# Nanobody mutations against the *Brachypodium distachyon* reverse transcriptase zinc-binding domain-containing protein

Target sequence: MVVGNGSSTLFWEDRWMDGRAISKLAPALYQLISKRTCKSRNVNEALADQRWIRDIRGALGPVALWQYIQIRNLVRDVLLTDAADVLQIWI

Starting nanobody, numbered sequentially along the chain: QVQLQESGGGLVQAGGSLRLSCKASGITYPLNSVTWYRQAPGKERELVALILRSGRAGTVDSVKGRFTISRDNVQNTVYLEMNNLKPEDTAVYYCNADVPYSKPSYWGQGTQVTVSS

Computed backbone of the complex, before any changes:
């Protein structure tokens, strides 16, 4: 996915971070997110007022702690536009 | 204007205890997260502990069982209880906060912790 406004891209499970999903970049942190949130939280919502931080529902072991810092630093640089999200397709 | 102020540092003998505070001013909302870092002379800044708005927390292995992080959302203050301090804990301790409705994170100016043998 190429993110525009982020409204049609799932924050955790869609491959929107340079072709990689946050669930793959931060698997220990991802396990602290409810399945409902993983299937519904879009990028637009997740970045608004840092909502994705409030979705974390478990104790932060050492690995999840480091992954939290990595993801937090990555997503702070993300700029959303007014454009629709675009799925990259191979023909 | 959001400002963070660390306090509670000082000189303590090995085995002693200190409680650091990170107090936020200029906001009416609880902090989304607060992270403590430390930096010893000649070393890179390193992660110590984190607490989220929900109260969920974590510490790095090197301080596990010795440091406890907590928060008071009414006073917008985060505490780092440091017990059984060792000379290797000597550093400037900084807090960094992610604040609702604000794009940048905020840093305090740091508080010195010195642990003598």

All structures and outcomes were obtained by computation, and none was measured experimentally.

## Contacts with the target's loops and R72

In round 1, binding to the target under N32→A and A57→L was predicted to be severely impaired. In the starting design, N32 of CDR1 hydrogen-bonded to target Q50 and the backbone of target D49, while A57 of CDR2 paired backbone to backbone with target L60. The variant could not be placed reliably. Alanine lacks asparagine's amide, a plausible cause, but neither mutation was tested alone.

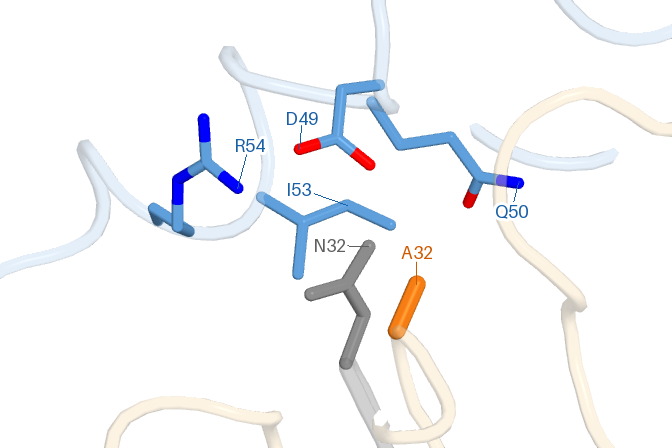
N32→A beside target D49, Q50, I53 and R54, with the old side chain gray, the new one orange and target residues blue, as in all close-ups. Each close-up shows one of several predicted models, with close polar atoms joined by dashes; the discussion ignores those that don't recur across predictions.

In round 2, the binder with Y29→E and K103→R was predicted to outbind the starting design, and it became the incumbent. Position 29 in CDR1 made no stable contact before or after. In CDR3, K103 had only grazed target R76, whereas R103 hydrogen-bonded to the backbone of target R76 and V78. A guanidinium group is well suited to bridging backbone carbonyls, although a contribution from E29 could not be excluded.

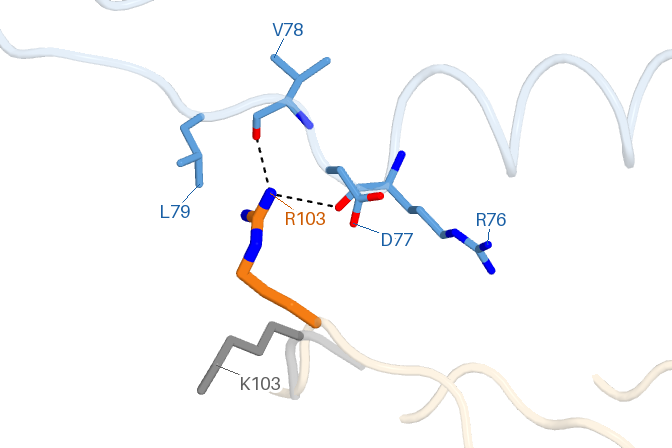
K103→R beside target R76, D77, V78 and L79.

In round 3, T35→P and D98→N were expected to leave the binder binding far less tightly. P35 in CDR1 rested against target I69, which threonine had scarcely reached. N98 in CDR3 packed against target Q50, I53 and R72, but replaced the salt bridge to R72 with a hydrogen bond. The binder's A57 also lost its pairing with target L60. Either the missing charge or proline's distortion of the strand may have outweighed the added packing.

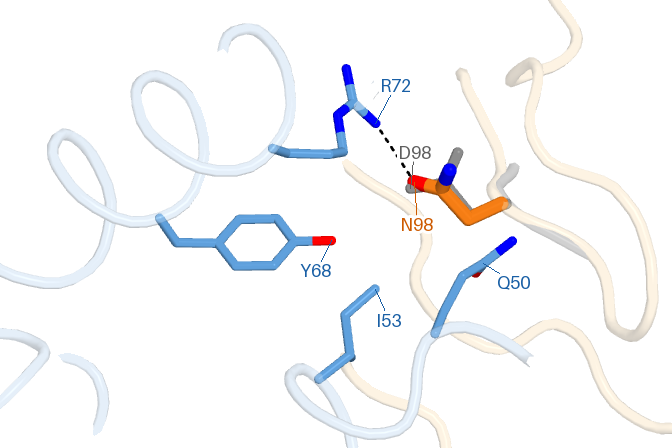
D98→N among target Q50, I53, Y68 and R72.

In round 4, modelled binding under R103→E alone was greatly weakened, and no dependable pose emerged. Unlike lysine or arginine, glutamate cannot donate side-chain hydrogen bonds to the target backbone at R76 and V78. Its negative charge may also be unwelcome near those carbonyls and target D77.

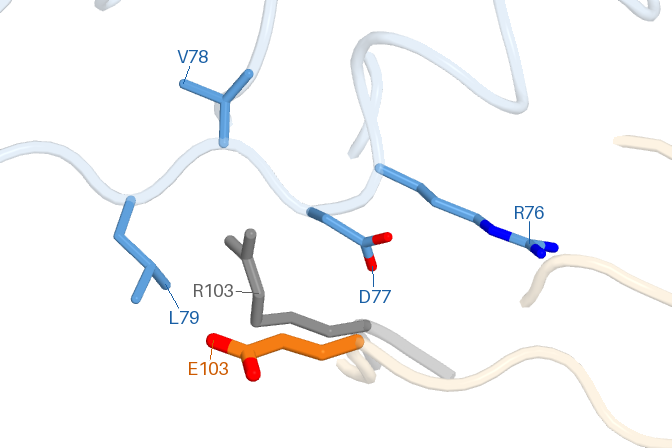
R103→E beside target R76, D77, V78 and L79.

In round 5, the binder with N96→R was predicted to underperform the incumbent by a wide margin. N96 in CDR3 had hydrogen-bonded to target R72, whereas R96 lay against it, bringing positive charge close to both R72 and target R76. The binder's T35 and Y37 gained hydrogen bonds to R72, but its S105 lost that contact and its A57 no longer paired with target L60. Charge repulsion and crowding were likely causes.

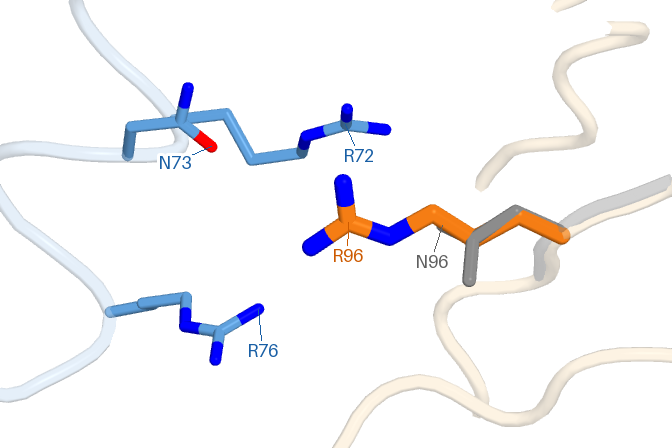
N96→R facing target R72, N73 and R76.

## Position 57 and the CDR3 loop

In round 6, A57→G, V99→I and R103→E left the binder binding much less tightly in the prediction, with no credible pose. In the incumbent, the backbones of A57 and V99 bonded to target L60 and Q50, respectively, and R103 reached the target backbone at R76 and V78. Since R103→E had been as damaging alone, little could be learned about the other mutations.

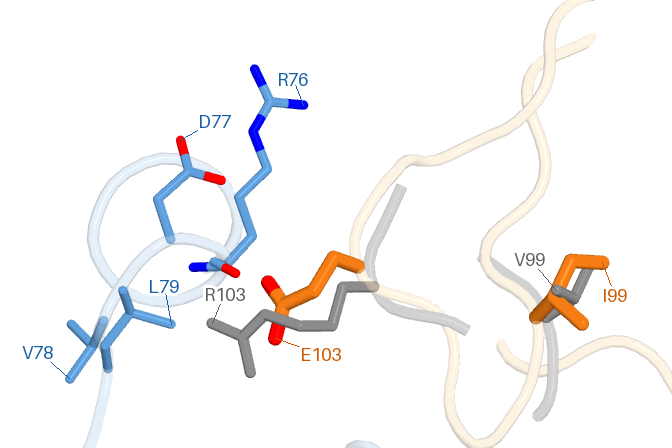
R103→E and V99→I, laid onto the incumbent's pose, with target R76, D77, V78 and L79.

In round 7, predicted binding under A57→Y, P100→K and S102→Y was strongly impaired. Y57 kept the backbone pairing with target L60. K100 formed a salt bridge with target D49, which proline had only brushed, but Y102 lost serine's backbone hydrogen bond to target Q50. Elsewhere, the binder's R56 gained a bond to the backbone of target R57, while L52 left target L60, Y101 lost its bond to target D49 and R103 lost its bond to target R76. Removing proline and enlarging serine may have reshaped CDR3 at a cost the salt bridge could not offset.

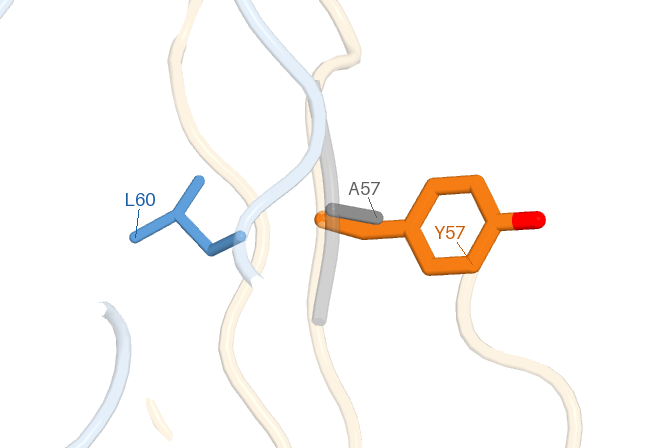
A57→Y beside target L60.

In round 8, the binder with N32→L, S102→Q and R103→Y was computed to fall far short of the incumbent, and its placement was uncertain. The original residues had hydrogen-bonded to the target at D49 and Q50 (N32), Q50 (S102), and R76 and V78 (R103). Leucine cannot replace an amide, and tyrosine mimics guanidinium poorly, but the individual effects were not separable.

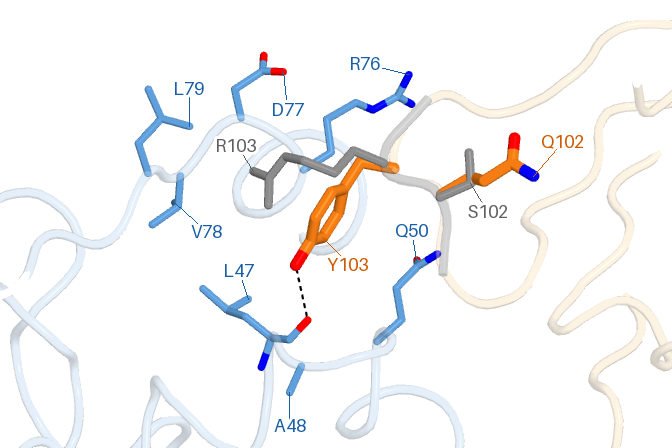
R103→Y and S102→Q, with target residues including Q50, R76, D77 and V78.

In round 9, N96→T, Y101→V and R103→V were expected to leave the binder binding far more weakly, and no trustworthy pose was found. N96 had bonded to target R72, Y101 had packed and bonded against target D49, and R103 had bonded to the target backbone. The shorter, β-branched replacements may have lacked reach or strained CDR3.

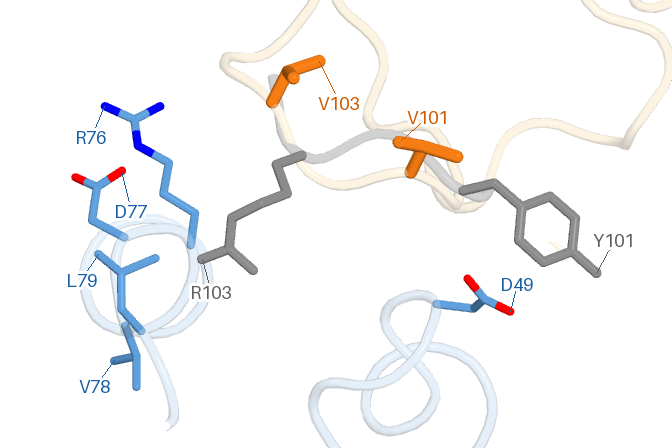
R103→V and Y101→V, with target D49, R76, D77, V78 and L79.

In round 10, binding under A57→R was predicted to be essentially preserved, and the incumbent was retained. The pairing with target L60 persisted, as it had with tyrosine. Because this contact uses only backbone atoms, it can apparently accommodate a long, charged side chain.

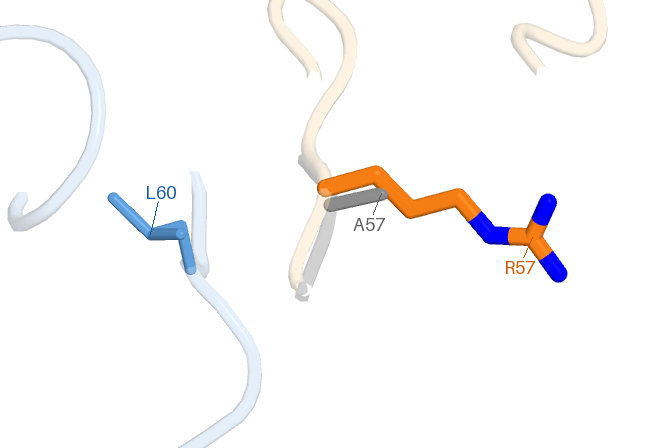
A57→R beside target L60.

## CDR2 and position 101

In round 11, the binder with R56→Y, N96→R and Y101→I was predicted to outbind the incumbent, and all three mutations were carried forward. Y56 in CDR2 packed against target R57 and G58 as arginine had, but without a positive charge. I101 gave up the packing and backbone bond at target D49, retaining only a marginal contact. R96 again sat near target R72 and R76, with the binder's T35 and Y37 bonding to R72 in place of N96 and S105. The binder's N32 traded its bond to target Q50 for packing on target I53.

Given round 5, the gain presumably came from positions 56 and 101. Reduced positive charge beside target R57 may have helped, but the contacts did not clearly explain the result.

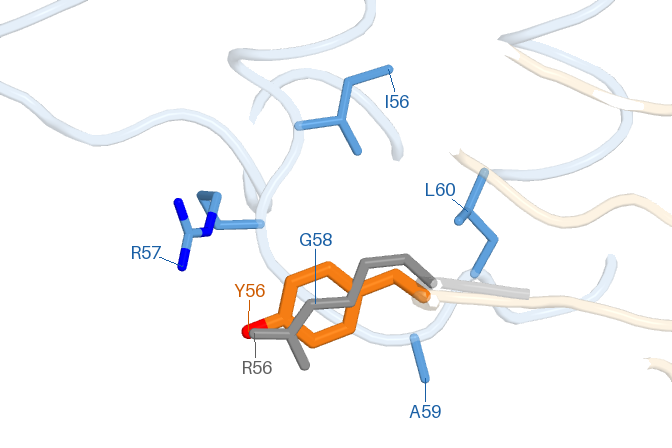
R56→Y along target I56, R57, G58, A59 and L60.

In round 12, L50→W and L52→Y left the binder binding far less tightly in the model, without a reliable pose. These CDR2 leucines had packed into a hydrophobic patch, L50 against target L60, L65 and Y68, and L52 against target I56, L60 and Y68. Together, the aromatic replacements probably overfilled it.

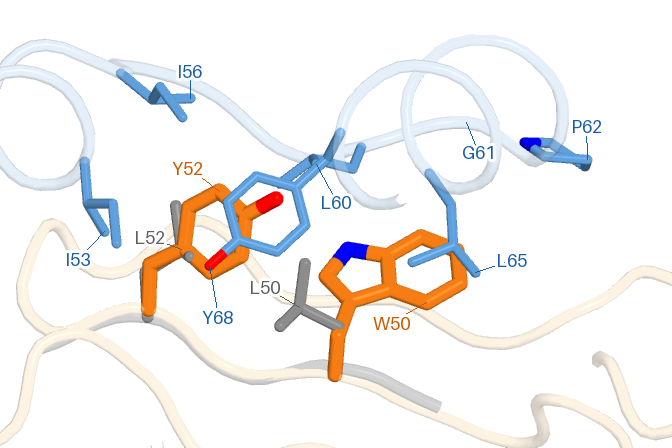
L52→Y and L50→W, laid onto the incumbent's pose, with target I56, L60, L65 and Y68.

In round 13, computed binding under Y56→S was about unchanged, and tyrosine was kept. Serine exchanged packing on target R57 and G58 for hydrogen bonds to the backbone of target I56 and G58 and contact with target L60. The binder's S54 also bonded to the backbone of target I56, and its N32 regained target Q50. Polar contacts apparently compensated for the lost ring.

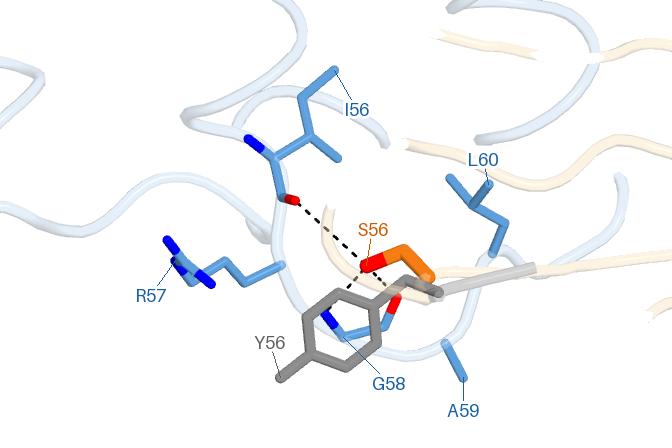
Y56→S along target I56, R57, G58, A59 and L60.

In round 14, the binder with I101→G was predicted to roughly match the incumbent and was not adopted. Glycine restored the backbone hydrogen bond to target D49, which isoleucine had hardly contacted. The binder's N32 recovered its bond to target Q50, while its framework residue L47 lost contact with target W66. The isoleucine side chain thus seemed to contribute little directly.

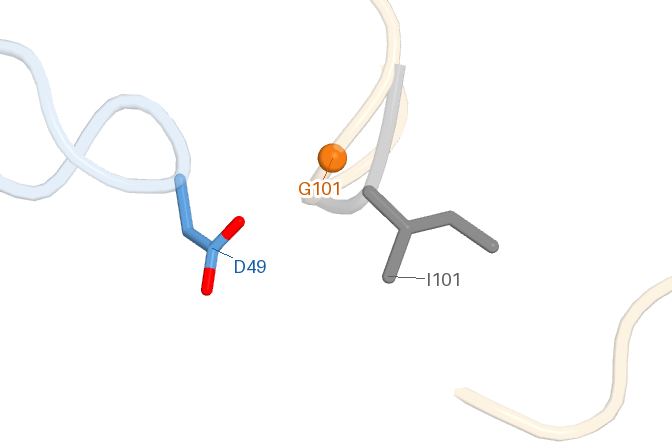
I101→G beside target D49.

## Around target Y68 and R72

In round 15, R96→S and D98→N were expected to leave the binder binding much more weakly, and the complex could not be modelled with confidence. Serine removed the like charge near target R72 and R76, along with the packing on R72, while N98 removed the salt bridge to R72. The recurrence of a large loss with D98→N suggested that this charge mattered, although the mutation was never isolated.

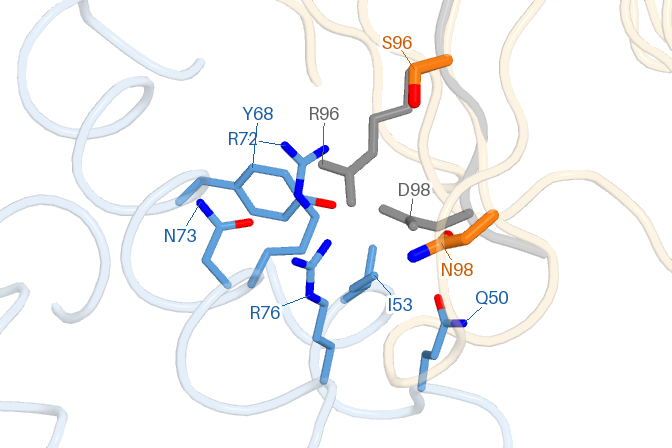
D98→N and R96→S, laid onto the incumbent's pose, with target Q50, Y68, R72 and R76.

In round 16, binding under the reversion R96→N was predicted to improve, giving a new incumbent. Asparagine removed the positive charge near target R72 and R76 and again hydrogen-bonded to R72. The binder's S105 regained R72 as T35 and Y37 released it, and its N32 bonded to target Q50 once more. Asparagine was therefore favored over arginine in both backgrounds, indicating that the gain in round 11 had come despite R96.

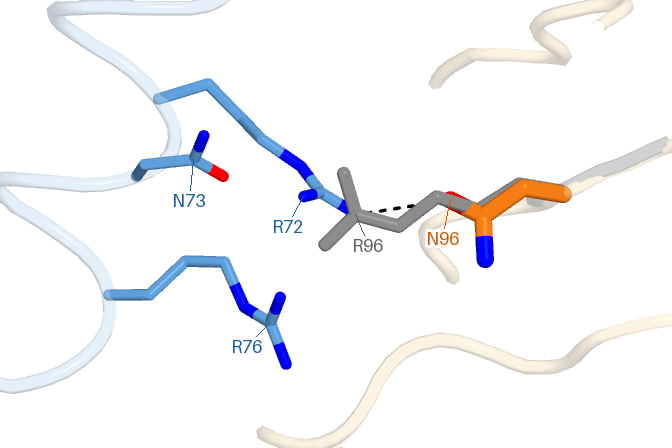
R96→N facing target R72, N73 and R76.

In round 17, the binder with S33→D, L52→F and R53→G was predicted to underperform the incumbent. D33 in CDR1 kept serine's hydrogen bond to target Y68, packed against that ring and added a salt bridge to target R72. F52 extended leucine's packing to target I53, and G53 in CDR2 gave up both packing and like-charge proximity with target R54. However, the binder's N32 lost its bonds to target D49 and Q50, and its N96 lost its bond to target R72. These losses may have outweighed the local gains.

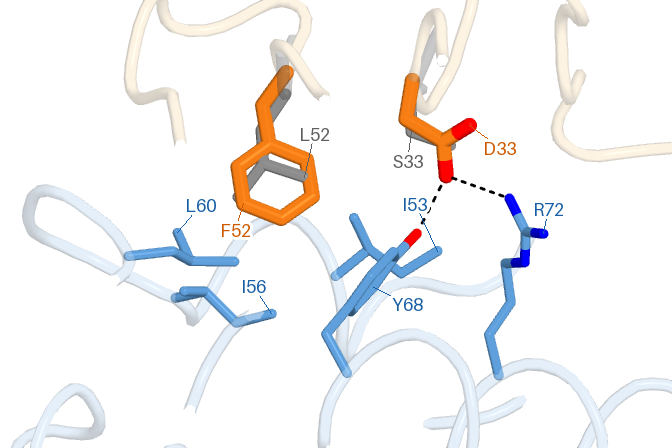
L52→F and S33→D among target I53, I56, L60, Y68 and R72.

In round 18, D98→E, V99→A and P104→E left the binder binding far less tightly in the prediction. E98 retained the salt bridge and packed against target I53 and R72, and A99 retained the backbone bond to target Q50. E104 made no stable contact, whereas proline had grazed target R76. The binder's R103 now lay against target Q50, while its N32 lost the bond to Q50 and its S105 the bond to target R72. The longer acid or the loss of proline may have shifted CDR3.

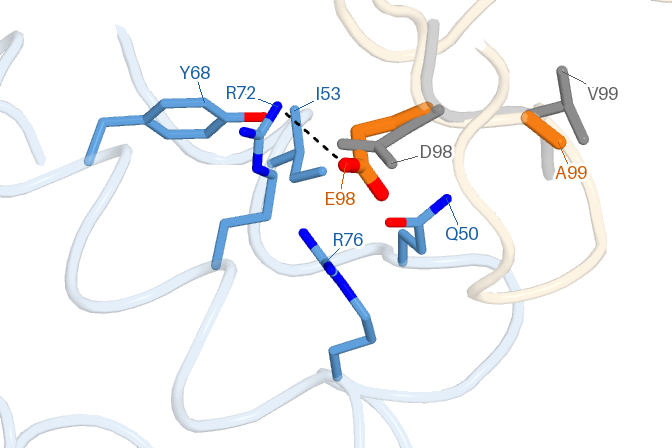
D98→E and V99→A, with target Q50, I53, Y68, R72 and R76.

## The final interface

The best design was that of round 16, carrying Y29→E, R56→Y, Y101→I and K103→R. It had a confidently modelled interface and was predicted to bind far better than the starting nanobody.

Final sequence: QVQLQESGGGLVQAGGSLRLSCKASGITEPLNSVTWYRQAPGKERELVALILRSGYAGTVDSVKGRFTISRDNVQNTVYLEMNNLKPEDTAVYYCNADVPISRPSYWGQGTQVTVSS

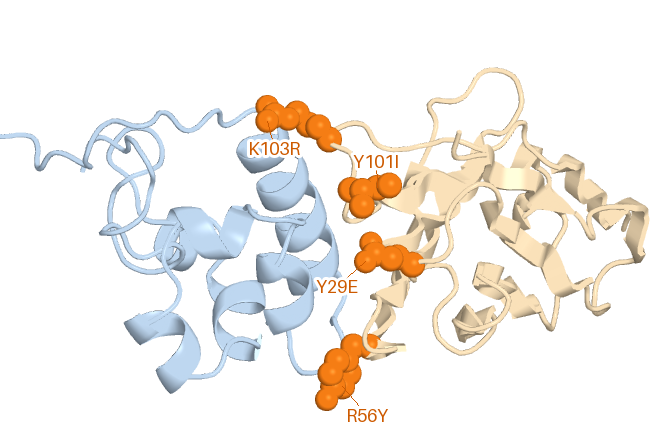
The final complex, with the target pale blue, the binder pale orange and side chains that differ from the start as orange spheres.

The predictions favored a compact polar network around target R72, with aspartate at binder position 98, asparagine at 96 and serine at 105. Nearby, the binder's N32 held target D49 and Q50, the backbones of its V99 and S102 held Q50, and its S33 bonded to target Y68. Leucines at binder positions 47, 50 and 52 suited the hydrophobic patch formed by target I56, L60, L65, W66, Y68 and I69.

Binder position 57 paired with target L60 through its backbone and accepted alanine or arginine. Tyrosine and serine fared similarly at 56, as did isoleucine and glycine at 101. Arginine was the best-supported choice at 103, although its backbone bonds were not among the steady contacts of the final model.

The predictions disfavored arginine at 96 and glutamate at 103. On the weaker evidence of combined mutations, they also disfavored neutralizing D98, making N32 nonpolar, enlarging L50 and L52 together, and replacing the CDR3 prolines. New salt bridges brought no predicted benefit in variants that also lost existing hydrogen bonds.